Antibody mutations at the surface of Psb28

The target was Psb28, a protein associated with photosystem II, from the red alga Cyanidioschyzon merolae. The site spanned a strand, one face of a helix and the C-terminal tail, where hydrophobic side chains lay among arginines.

Target sequence: MASIQFIQGVDEDIIPTVRLTRSRDGQTGTAVFRFVQPKLLQQQGEITGMYMIDEEGEIVTREVQAKFVNGQPQIIEALYVMKNAQAWERFMRFMNRYAEAKGLSFQRS

Starting antibody Fv: VH: QVQLVQSGAEVKKPGSSVKVSCKASGGDFDVYIISWVRQAPGQGLEYLGWILPYWDKAKYNEKFKGRVTITADKSTSTAYMELSSLRSEDTAVYYCARDDLIFFGDPDLAYWGQGTMVTVSS VL: DVVMTQSPLSLPVTLGQPASISCRSSQSLLHNDENNYLYWFQQRPGQSPRRLIYKASNRDSGVPDRFSGSGSGTDFTLKISRVEAEDVGVYYCMQSLQGPVTFGQGTKLEIK

The predicted pose of the binder on its target:
Amino acid sequence: MASIQFIQGVDEDIIPTVRLTRSRDGQTGTAVFRFVQPKLLQQQGEITGMYMIDEEGEIVTREVQAKFVNGQPQIIEALYVMKNAQAWERFMRFMNRYAEAKGLSFQRS
Amino acid sequence: QVQLVQSGAEVKKPGSSVKVSCKASGGDFDVYIISWVRQAPGQGLEYLGWILPYWDKAKYNEKFKGRVTITADKSTSTAYMELSSLRSEDTAVYYCARDDLIFFGDPDLAYWGQGTMVTVSS
Amino acid sequence: DVVMTQSPLSLPVTLGQPASISCRSSQSLLHNDENNYLYWFQQRPGQSPRRLIYKASNRDSGVPDRFSGSGSGTDFTLKISRVEAEDVGVYYCMQSLQGPVTFGQGTKLEIK
Repeated sequence: MASIQFIQGVDEDIIPTVRLTRSRDGQTGTAVFRFVQPKLLQQQGEITGMYMIDEEGEIVTREVQAKFVNGQPQIIEALYVMKNAQAWERFMRFMNRYAEAKGLSFQRS
Repeated sequence: QVQLVQSGAEVKKPGSSVKVSCKASGGDFDVYIISWVRQAPGQGLEYLGWILPYWDKAKYNEKFKGRVTITADKSTSTAYMELSSLRSEDTAVYYCARDDLIFFGDPDLAYWGQGTMVTVSS
Repeated sequence: DVVMTQSPLSLPVTLGQPASISCRSSQSLLHNDENNYLYWFQQRPGQSPRRLIYKASNRDSGVPDRFSGSGSGTDFTLKISRVEAEDVGVYYCMQSLQGPVTFGQGTKLEIK
């Protein structure tokens, strides 16, 4: 099922906020993921990227940063740049599957 | 800056319909849930339903199912709520609200329109 | 439907004093993702609601740090550490875990 991983093989269970920007012509976009207090921050290990994994394979971004609040690592931010409409549509399919896998489906409400 | 600007106040007769618009600006439109909420005079908040414009998926509070229709026009970044068979108890301020999160189908109502007063009277 | 019950419904407070508003849900709001899908809103007189707190305890950007949310499962609290004149209004809790989205009845905060 669809998942997000920072360390390969280890699912991130914290649900991020996602802020999306798309160009006026729909050809490019960016997504900023923000994970508040993810469990991985309490583990020792190097974050090499964010992996968005589903039945179609992986989407990877290396633009991942830890943010510190009062000297403690509290937030992971990841930036994913979509350079064309194909990347945008692939990302949108991942996000729909991820929402379903996390039980955040449109059937609630 | 995300902004939601709603259509103006309406006075309607019982049995008619009203369609309220909600124009979004200051960000992407189609990937965020737009919710509709109403507030009768002096009363609390009541949820009507939501739409995700990207997939044209709408869900309704069952209390209003059959009378409420929520739609969106991606080309104008505008969501609409239509309420039919109006009665006096439908007199309320109608709000649209947009989520801060995308794709999860669980409304979070981060940004609100200014509200649209709908008065139903004979 | 998930019933959201606020207490008190009317809350007169002296300026500079703390205020506390309780919200109880008829079902747990804790999801398997370890988040509580509980939100707090402020509605100042004559204005639209404004979100203050998302997922039980997270302050929205621009919300003063005198506002804090806490709780889990079925019991939640909004606290204002030092009430200011601009805090007058009605406060609502809301859940979005189970459809339909439901709100508490509101708590009217007044300066006495």

All structures and outcomes here came from computation, not from experiment. Antibody residues carry HC (heavy chain) or LC (light chain), unlabelled residues belong to the target, and numbering is sequential along each chain.

1. Note on HC L101E/P107L with LC H31Y: predicted binding went up slightly. In CDR-H3, HC L107 reached target S109, where proline had made no steady contact, while HC E101 largely let go of T17. LC Y31 kept histidine's hydrogen bond to the K102 backbone but lost the one to R108. The new packing may have just outweighed these losses, and all three mutations entered the running best.

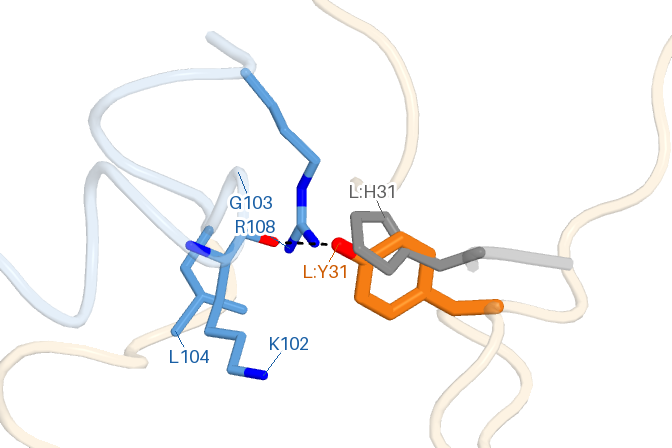
LC H31Y near target K102, L104 and R108, with the old side chain gray, the new one orange and target residues blue. Dashes in these pictures mark polar contacts in a single prediction; a bond that most other predictions lack is treated as absent in the text.

2. The HC K57Y plus LC S96D/L97D variant, set against the running best, was a far weaker predicted binder. HC K57 had rested on target F106, and LC L97 had held R108 through packing and a backbone hydrogen bond. Aspartates near an arginine might seem attractive, but the variant could not be placed reliably, leaving the cause unclear.

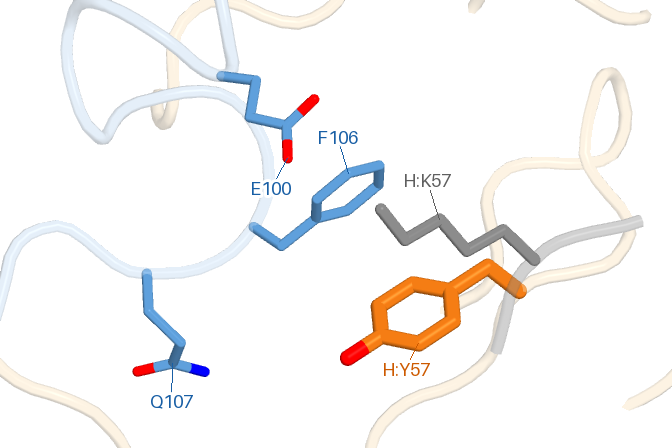
HC K57Y beside target E100, F106 and Q107.

3. The verdict on HC F103E with LC L97V was reduced predicted binding. HC F103 had lain against M92 and M95 on the target helix, and LC L97 against R108. Methionines offer a carboxylate little, but without a trustworthy model of the complex, neither mutation could be blamed.

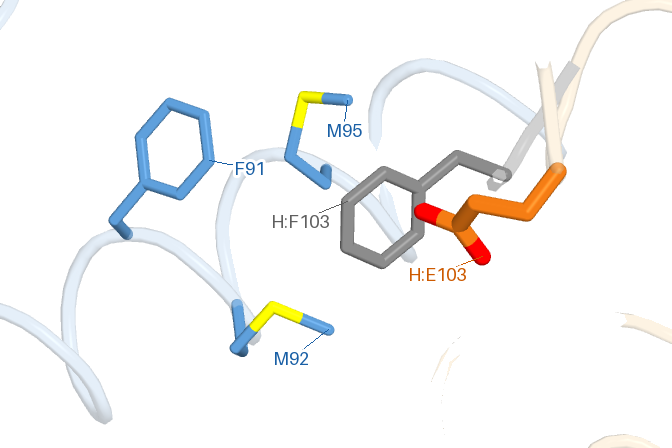
HC F103E with target F91, M92 and M95.

4. Under HC Y54I/F103Y/L107T, the modelled interface became far weaker. HC Y54 in CDR-H2 had hydrogen-bonded to target W88 and E89, HC F103 had covered the methionines, and HC L107 had touched S109. Disturbing three contact points together may have been too much, though the new arrangement was uncertain.

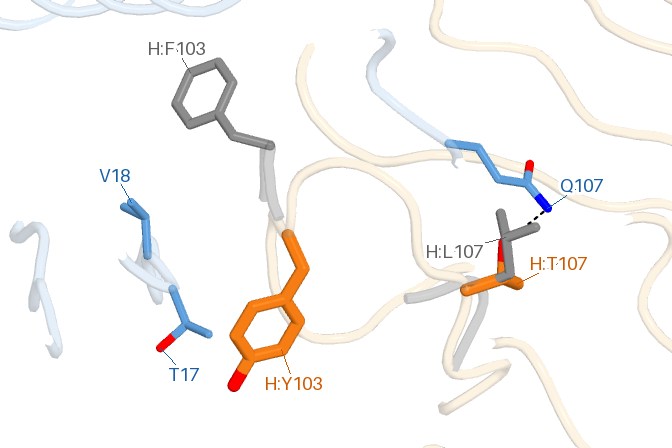
HC F103Y/L107T near target T17, V18 and Q107, with the old binder laid onto the new pose.

5. Summary for HC Y54W/K59Y: a large predicted setback. Tryptophan lacks the hydroxyl of HC Y54, which had bonded to the helix, while HC K59 had hydrogen-bonded to the target Q107 backbone. Bulkier rings perhaps suited these polar contacts poorly, but no dependable pose emerged to show it.

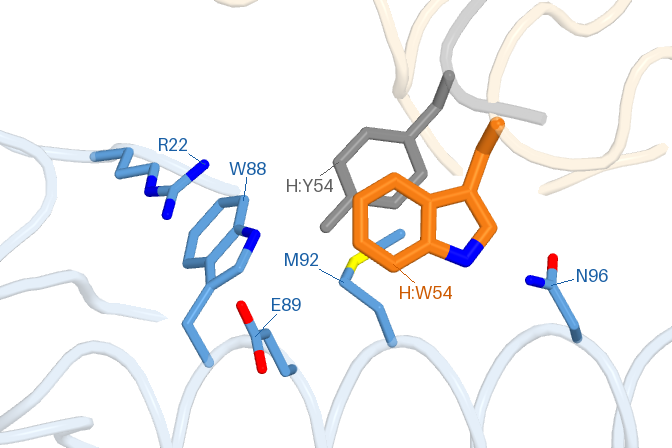
HC Y54W among target R22, W88, E89 and M92.

6. Applied to the running best, HC Y54M with LC Y37E was predicted to disfavor binding. Methionine could hardly reproduce the hydrogen bonds of HC Y54, whereas LC Y37 had only grazed R108. That made the HC mutation a plausible suspect, although the complex was too uncertain to interpret.

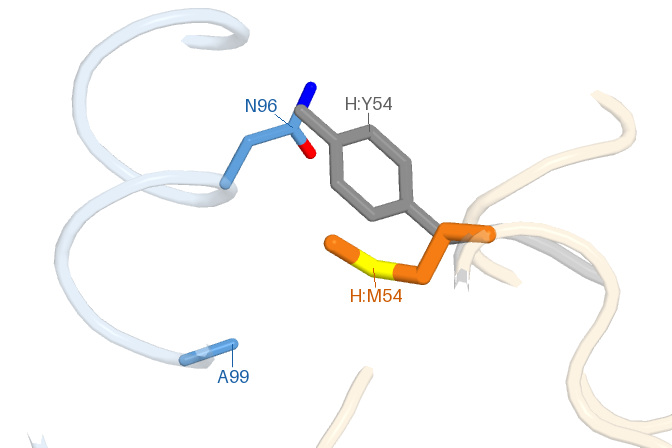
HC Y54M near target N96 and A99, with the old binder overlaid on the new pose.

7. Note on HC D28S/V31D/F103E: predicted binding went up sharply. The antibody shifted on the target. In CDR-H1, HC D31 traded valine's packing on L20 for a salt bridge to R22, which HC D30 gave up, and HC S28 made no lasting contact. HC E103 lay against R19, where the phenylalanine had touched the methionines. HC W50 gained a hydrogen bond to Q107, and HC Y54 lost its bond to E89 but packed against W88. HC F103E had also appeared in the setback of trial 3, so its value probably depended on the accompanying mutations and the pose. This variant became the running best.

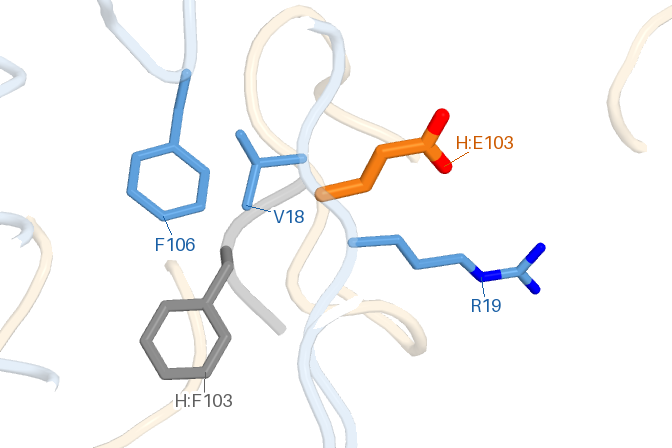
HC F103E with target V18, R19 and F106, the old binder superimposed on the new pose.

8. The HC D31L/I33P/L52F variant was predicted to bind about as well as the running best. HC L31 replaced the R22 salt bridge with packing on R22 and W88, HC P33 stayed against F106, and HC F52 reached M92 as well as F106. Extra packing may have offset the lost charge pair. The mutations were not kept.

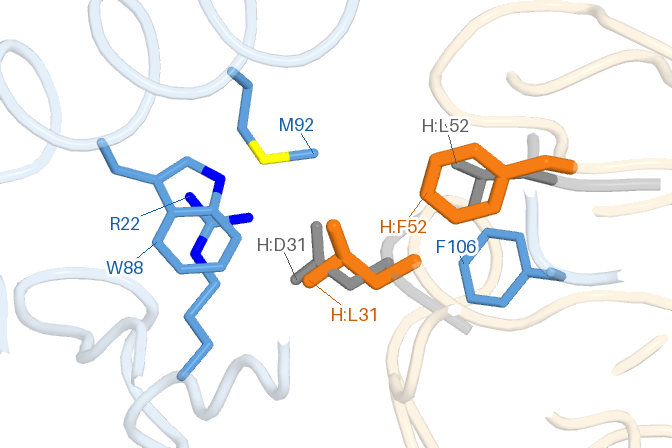
HC D31L/L52F beside target R22, W88, M92 and F106.

9. The verdict on HC W55F with LC L97Q was greatly reduced predicted binding. HC W55 had covered M92, M95 and N96 and hydrogen-bonded to the M92 backbone. Phenylalanine, smaller and without an indole NH, lost that bond and M95 while picking up F106. A new hydrogen bond from LC Q97 to R108 apparently did not compensate.

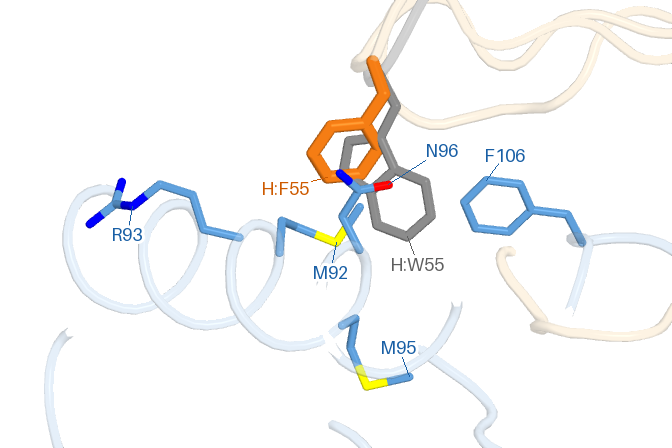
HC W55F among target M92, M95, N96 and F106.

10. Under HC I34V/D106F with LC Q98K, the computed interface became much weaker. HC D106 had paired backbone to backbone with target F106, LC Q98 had brushed R108 and S109, and HC I34 had no regular partner. Removing an acid and adding a base may have suited this arginine-rich site badly, but the pose was unreliable.

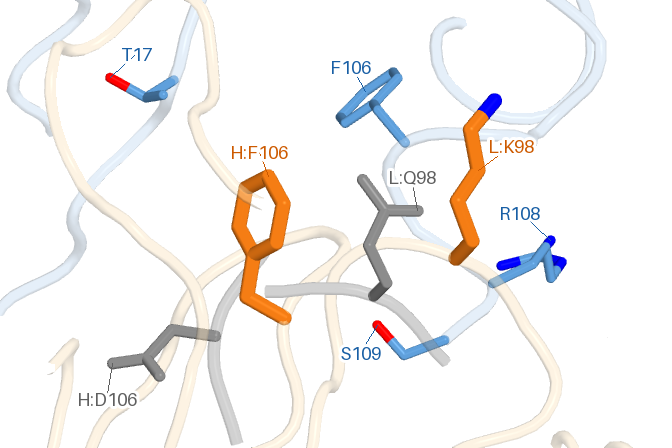
HC D106F and LC Q98K with target T17, F106, R108 and S109.

11. Summary for HC L52F with LC L97V: a predicted improvement. HC L52 had touched only target F106, whereas the larger ring spanned F106 and M92, as in trial 8. LC V97 retained little of leucine's contact with R108. Better hydrophobic filling between helix and tail was a plausible reason, though neither mutation was tested alone. Both joined the running best.

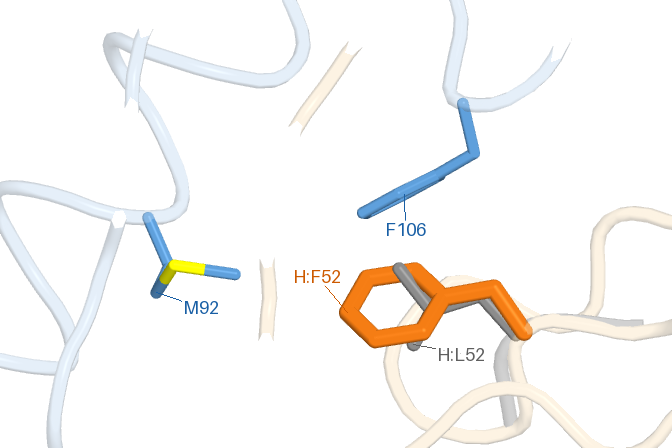
HC L52F beside target M92 and F106.

12. Applied to the running best, HC F104L with LC Y31H disfavored predicted binding. Leucine preserved the backbone bond from HC F104 to V18 but no longer reached M95 or S105. LC H31 hydrogen-bonded to R108 and gave up T17. The smaller side chains probably left the interface less well filled.

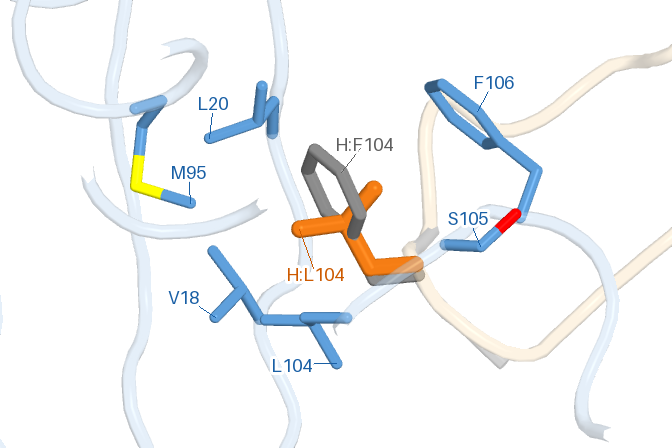
HC F104L among target V18, M95, L104, S105 and F106.

13. Note on HC W50I/G105D with LC Y31Q: predicted binding fell steeply. HC D105 gained a salt bridge to R108 but lost glycine's backbone bond to S105, and the bond from HC D106 to target F106 also went. HC I50 lost the F106 packing and Q107 hydrogen bond, and LC Q31 lost T17. One new charge pair seemed a poor exchange for all this.

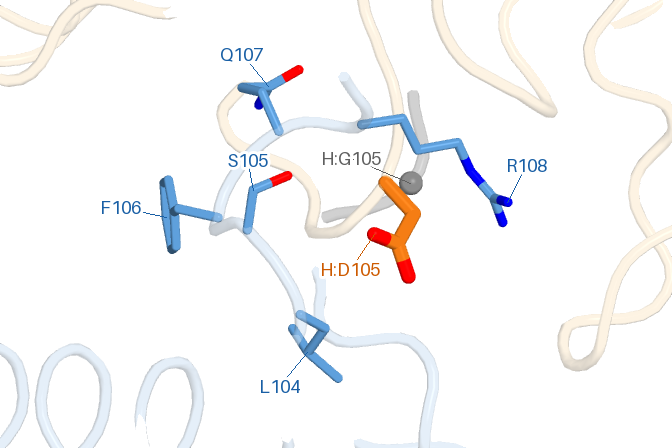
HC G105D alongside target S105, F106 and R108.

14. The HC F104V/G105Q variant, set against the running best, was a much weaker binder in the model. HC V104 still held V18 and L104 but fell short of M95, S105 and F106. HC Q105 leaned on R108 and lost the backbone bond to F106. This stretch of CDR-H3 appeared to benefit from a large ring followed by glycine's backbone freedom.

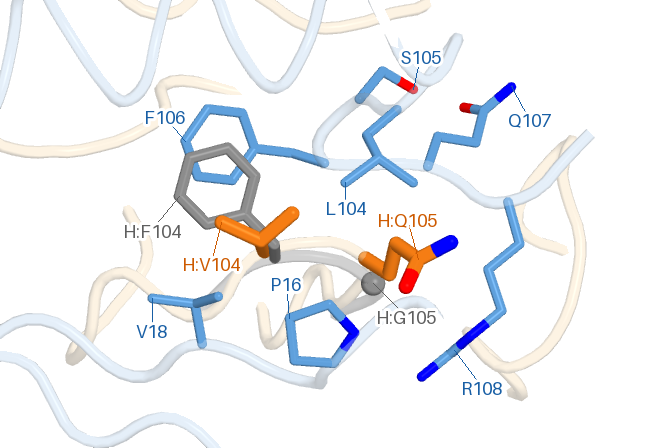
HC F104V/G105Q with target V18, L104, F106 and R108.

15. The verdict on HC G26Y/W50T/K57Q was reduced computed binding. HC T50 lost tryptophan's hold on F106 and Q107, and neutral HC Q57 lost lysine's hydrogen bond to N96 and salt bridge to E100. HC Y26 found no stable partner. Either set of lost contacts could have explained the decline.

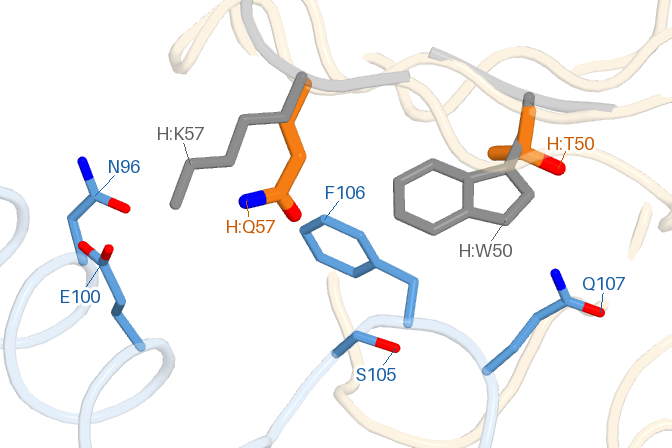
HC W50T/K57Q near target N96, E100, F106 and Q107.

16. Under HC D31W/W55Q/F104A, the predicted interface became far weaker. The mutations removed the acid paired with R22, the indole lying on the helix and the ring between V18 and M95. No credible pose remained, plausibly because several anchors went at once.

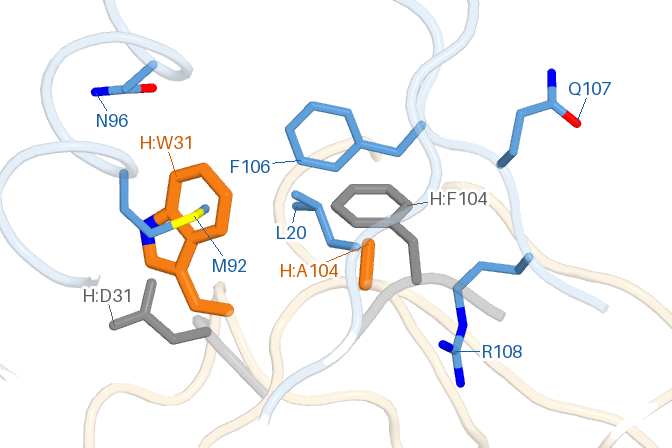
HC D31W/F104A near target L20, M92, F106 and R108, with the old binder laid onto the new pose.

17. Summary for HC F52A/Y54W: a major setback in predicted binding. HC F52 had bridged M92 and F106, a gap too wide for alanine, and HC Y54 had rested on W88 and M92. Tryptophan may have fitted poorly both here and in trial 5, but neither model was firm enough to tell.

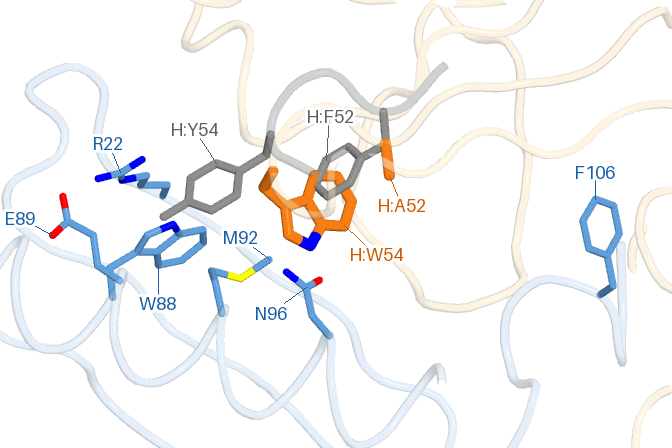
HC F52A/Y54W among target W88, E89, M92 and F106.

18. Applied to the running best, HC K57R with LC N35Y was predicted to be roughly binding-neutral. HC R57 kept the N96 hydrogen bond but not the E100 salt bridge, and LC Y35 only skimmed R19. A new salt bridge from HC E101 to R19 may have balanced the loss. The running best stayed unchanged.

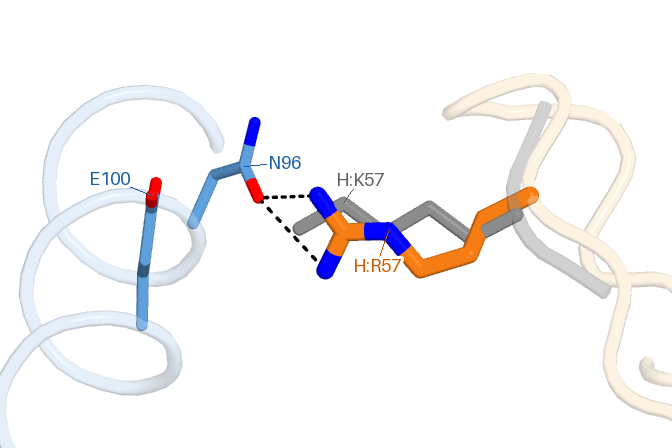
HC K57R beside target N96 and E100.

19. Note on HC D31Q/I33Y/D106Y: predicted binding dropped a long way. HC Q31 swapped the R22 salt bridge for a hydrogen bond and packing. HC Y33 left target F106, and HC Y106 touched it without the former backbone bond. HC W50 also lost F106 and Q107. Since trial 8 had tolerated losing the salt bridge, the loosened grip on the tail seemed the likelier cause.

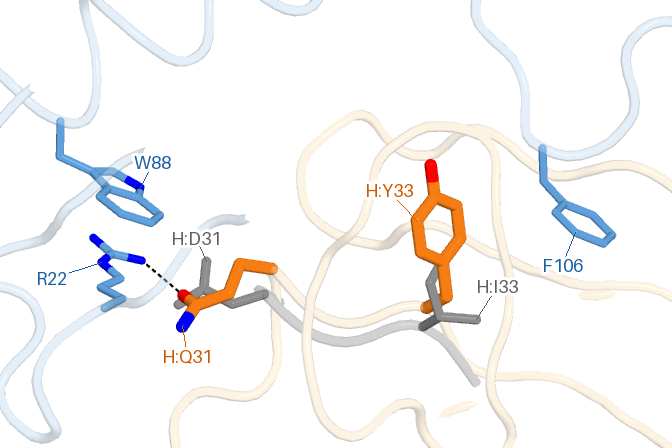
HC D31Q/I33Y with target R22, W88 and F106.

The best design overall came from trial 11. It carried HC D28S/V31D/L52F/L101E/F103E/P107L and LC H31Y/L97V, ranked far above the start in predicted binding, and had a confidently modelled interface.

Final antibody Fv: VH: QVQLVQSGAEVKKPGSSVKVSCKASGGSFDDYIISWVRQAPGQGLEYLGWIFPYWDKAKYNEKFKGRVTITADKSTSTAYMELSSLRSEDTAVYYCARDDEIEFGDLDLAYWGQGTMVTVSS VL: DVVMTQSPLSLPVTLGQPASISCRSSQSLLYNDENNYLYWFQQRPGQSPRRLIYKASNRDSGVPDRFSGSGSGTDFTLKISRVEAEDVGVYYCMQSVQGPVTFGQGTKLEIK

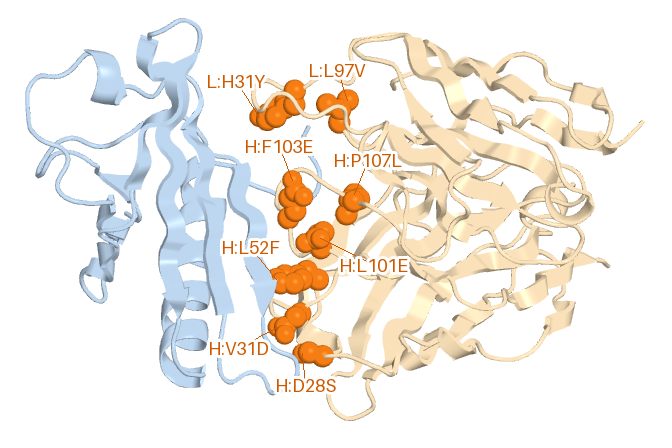
The whole final complex, with the target pale blue, the binder pale orange and side chains that differ from the start as orange spheres.

What did Psb28 want from a binder? Mutations always came in groups, so the preferences at single positions remained inferences. The predictions favored aromatic cover over target M92, M95 and F106, supplied by HC W50, HC F52, HC Y54, HC W55 and HC F104. They also favored a CDR-H3 that bonded through its backbone on both sides: HC I102 and HC F104 to the strand at L20 and V18, and HC G105 and HC D106 to the tail.

Around that core, the predictions favored complementary charges, with HC D31 facing R22, HC E103 facing R19 and HC K57 facing E100, along with packing from HC L107 and LC Y31. The R22 and E100 salt bridges each seemed expendable when other contacts formed. The changes to avoid were shrinking the core aromatics, replacing HC Y54, giving HC G105 a side chain and putting a ring in place of HC D106. Every variant containing one of these was predicted to bind less well, even when it gained a salt bridge.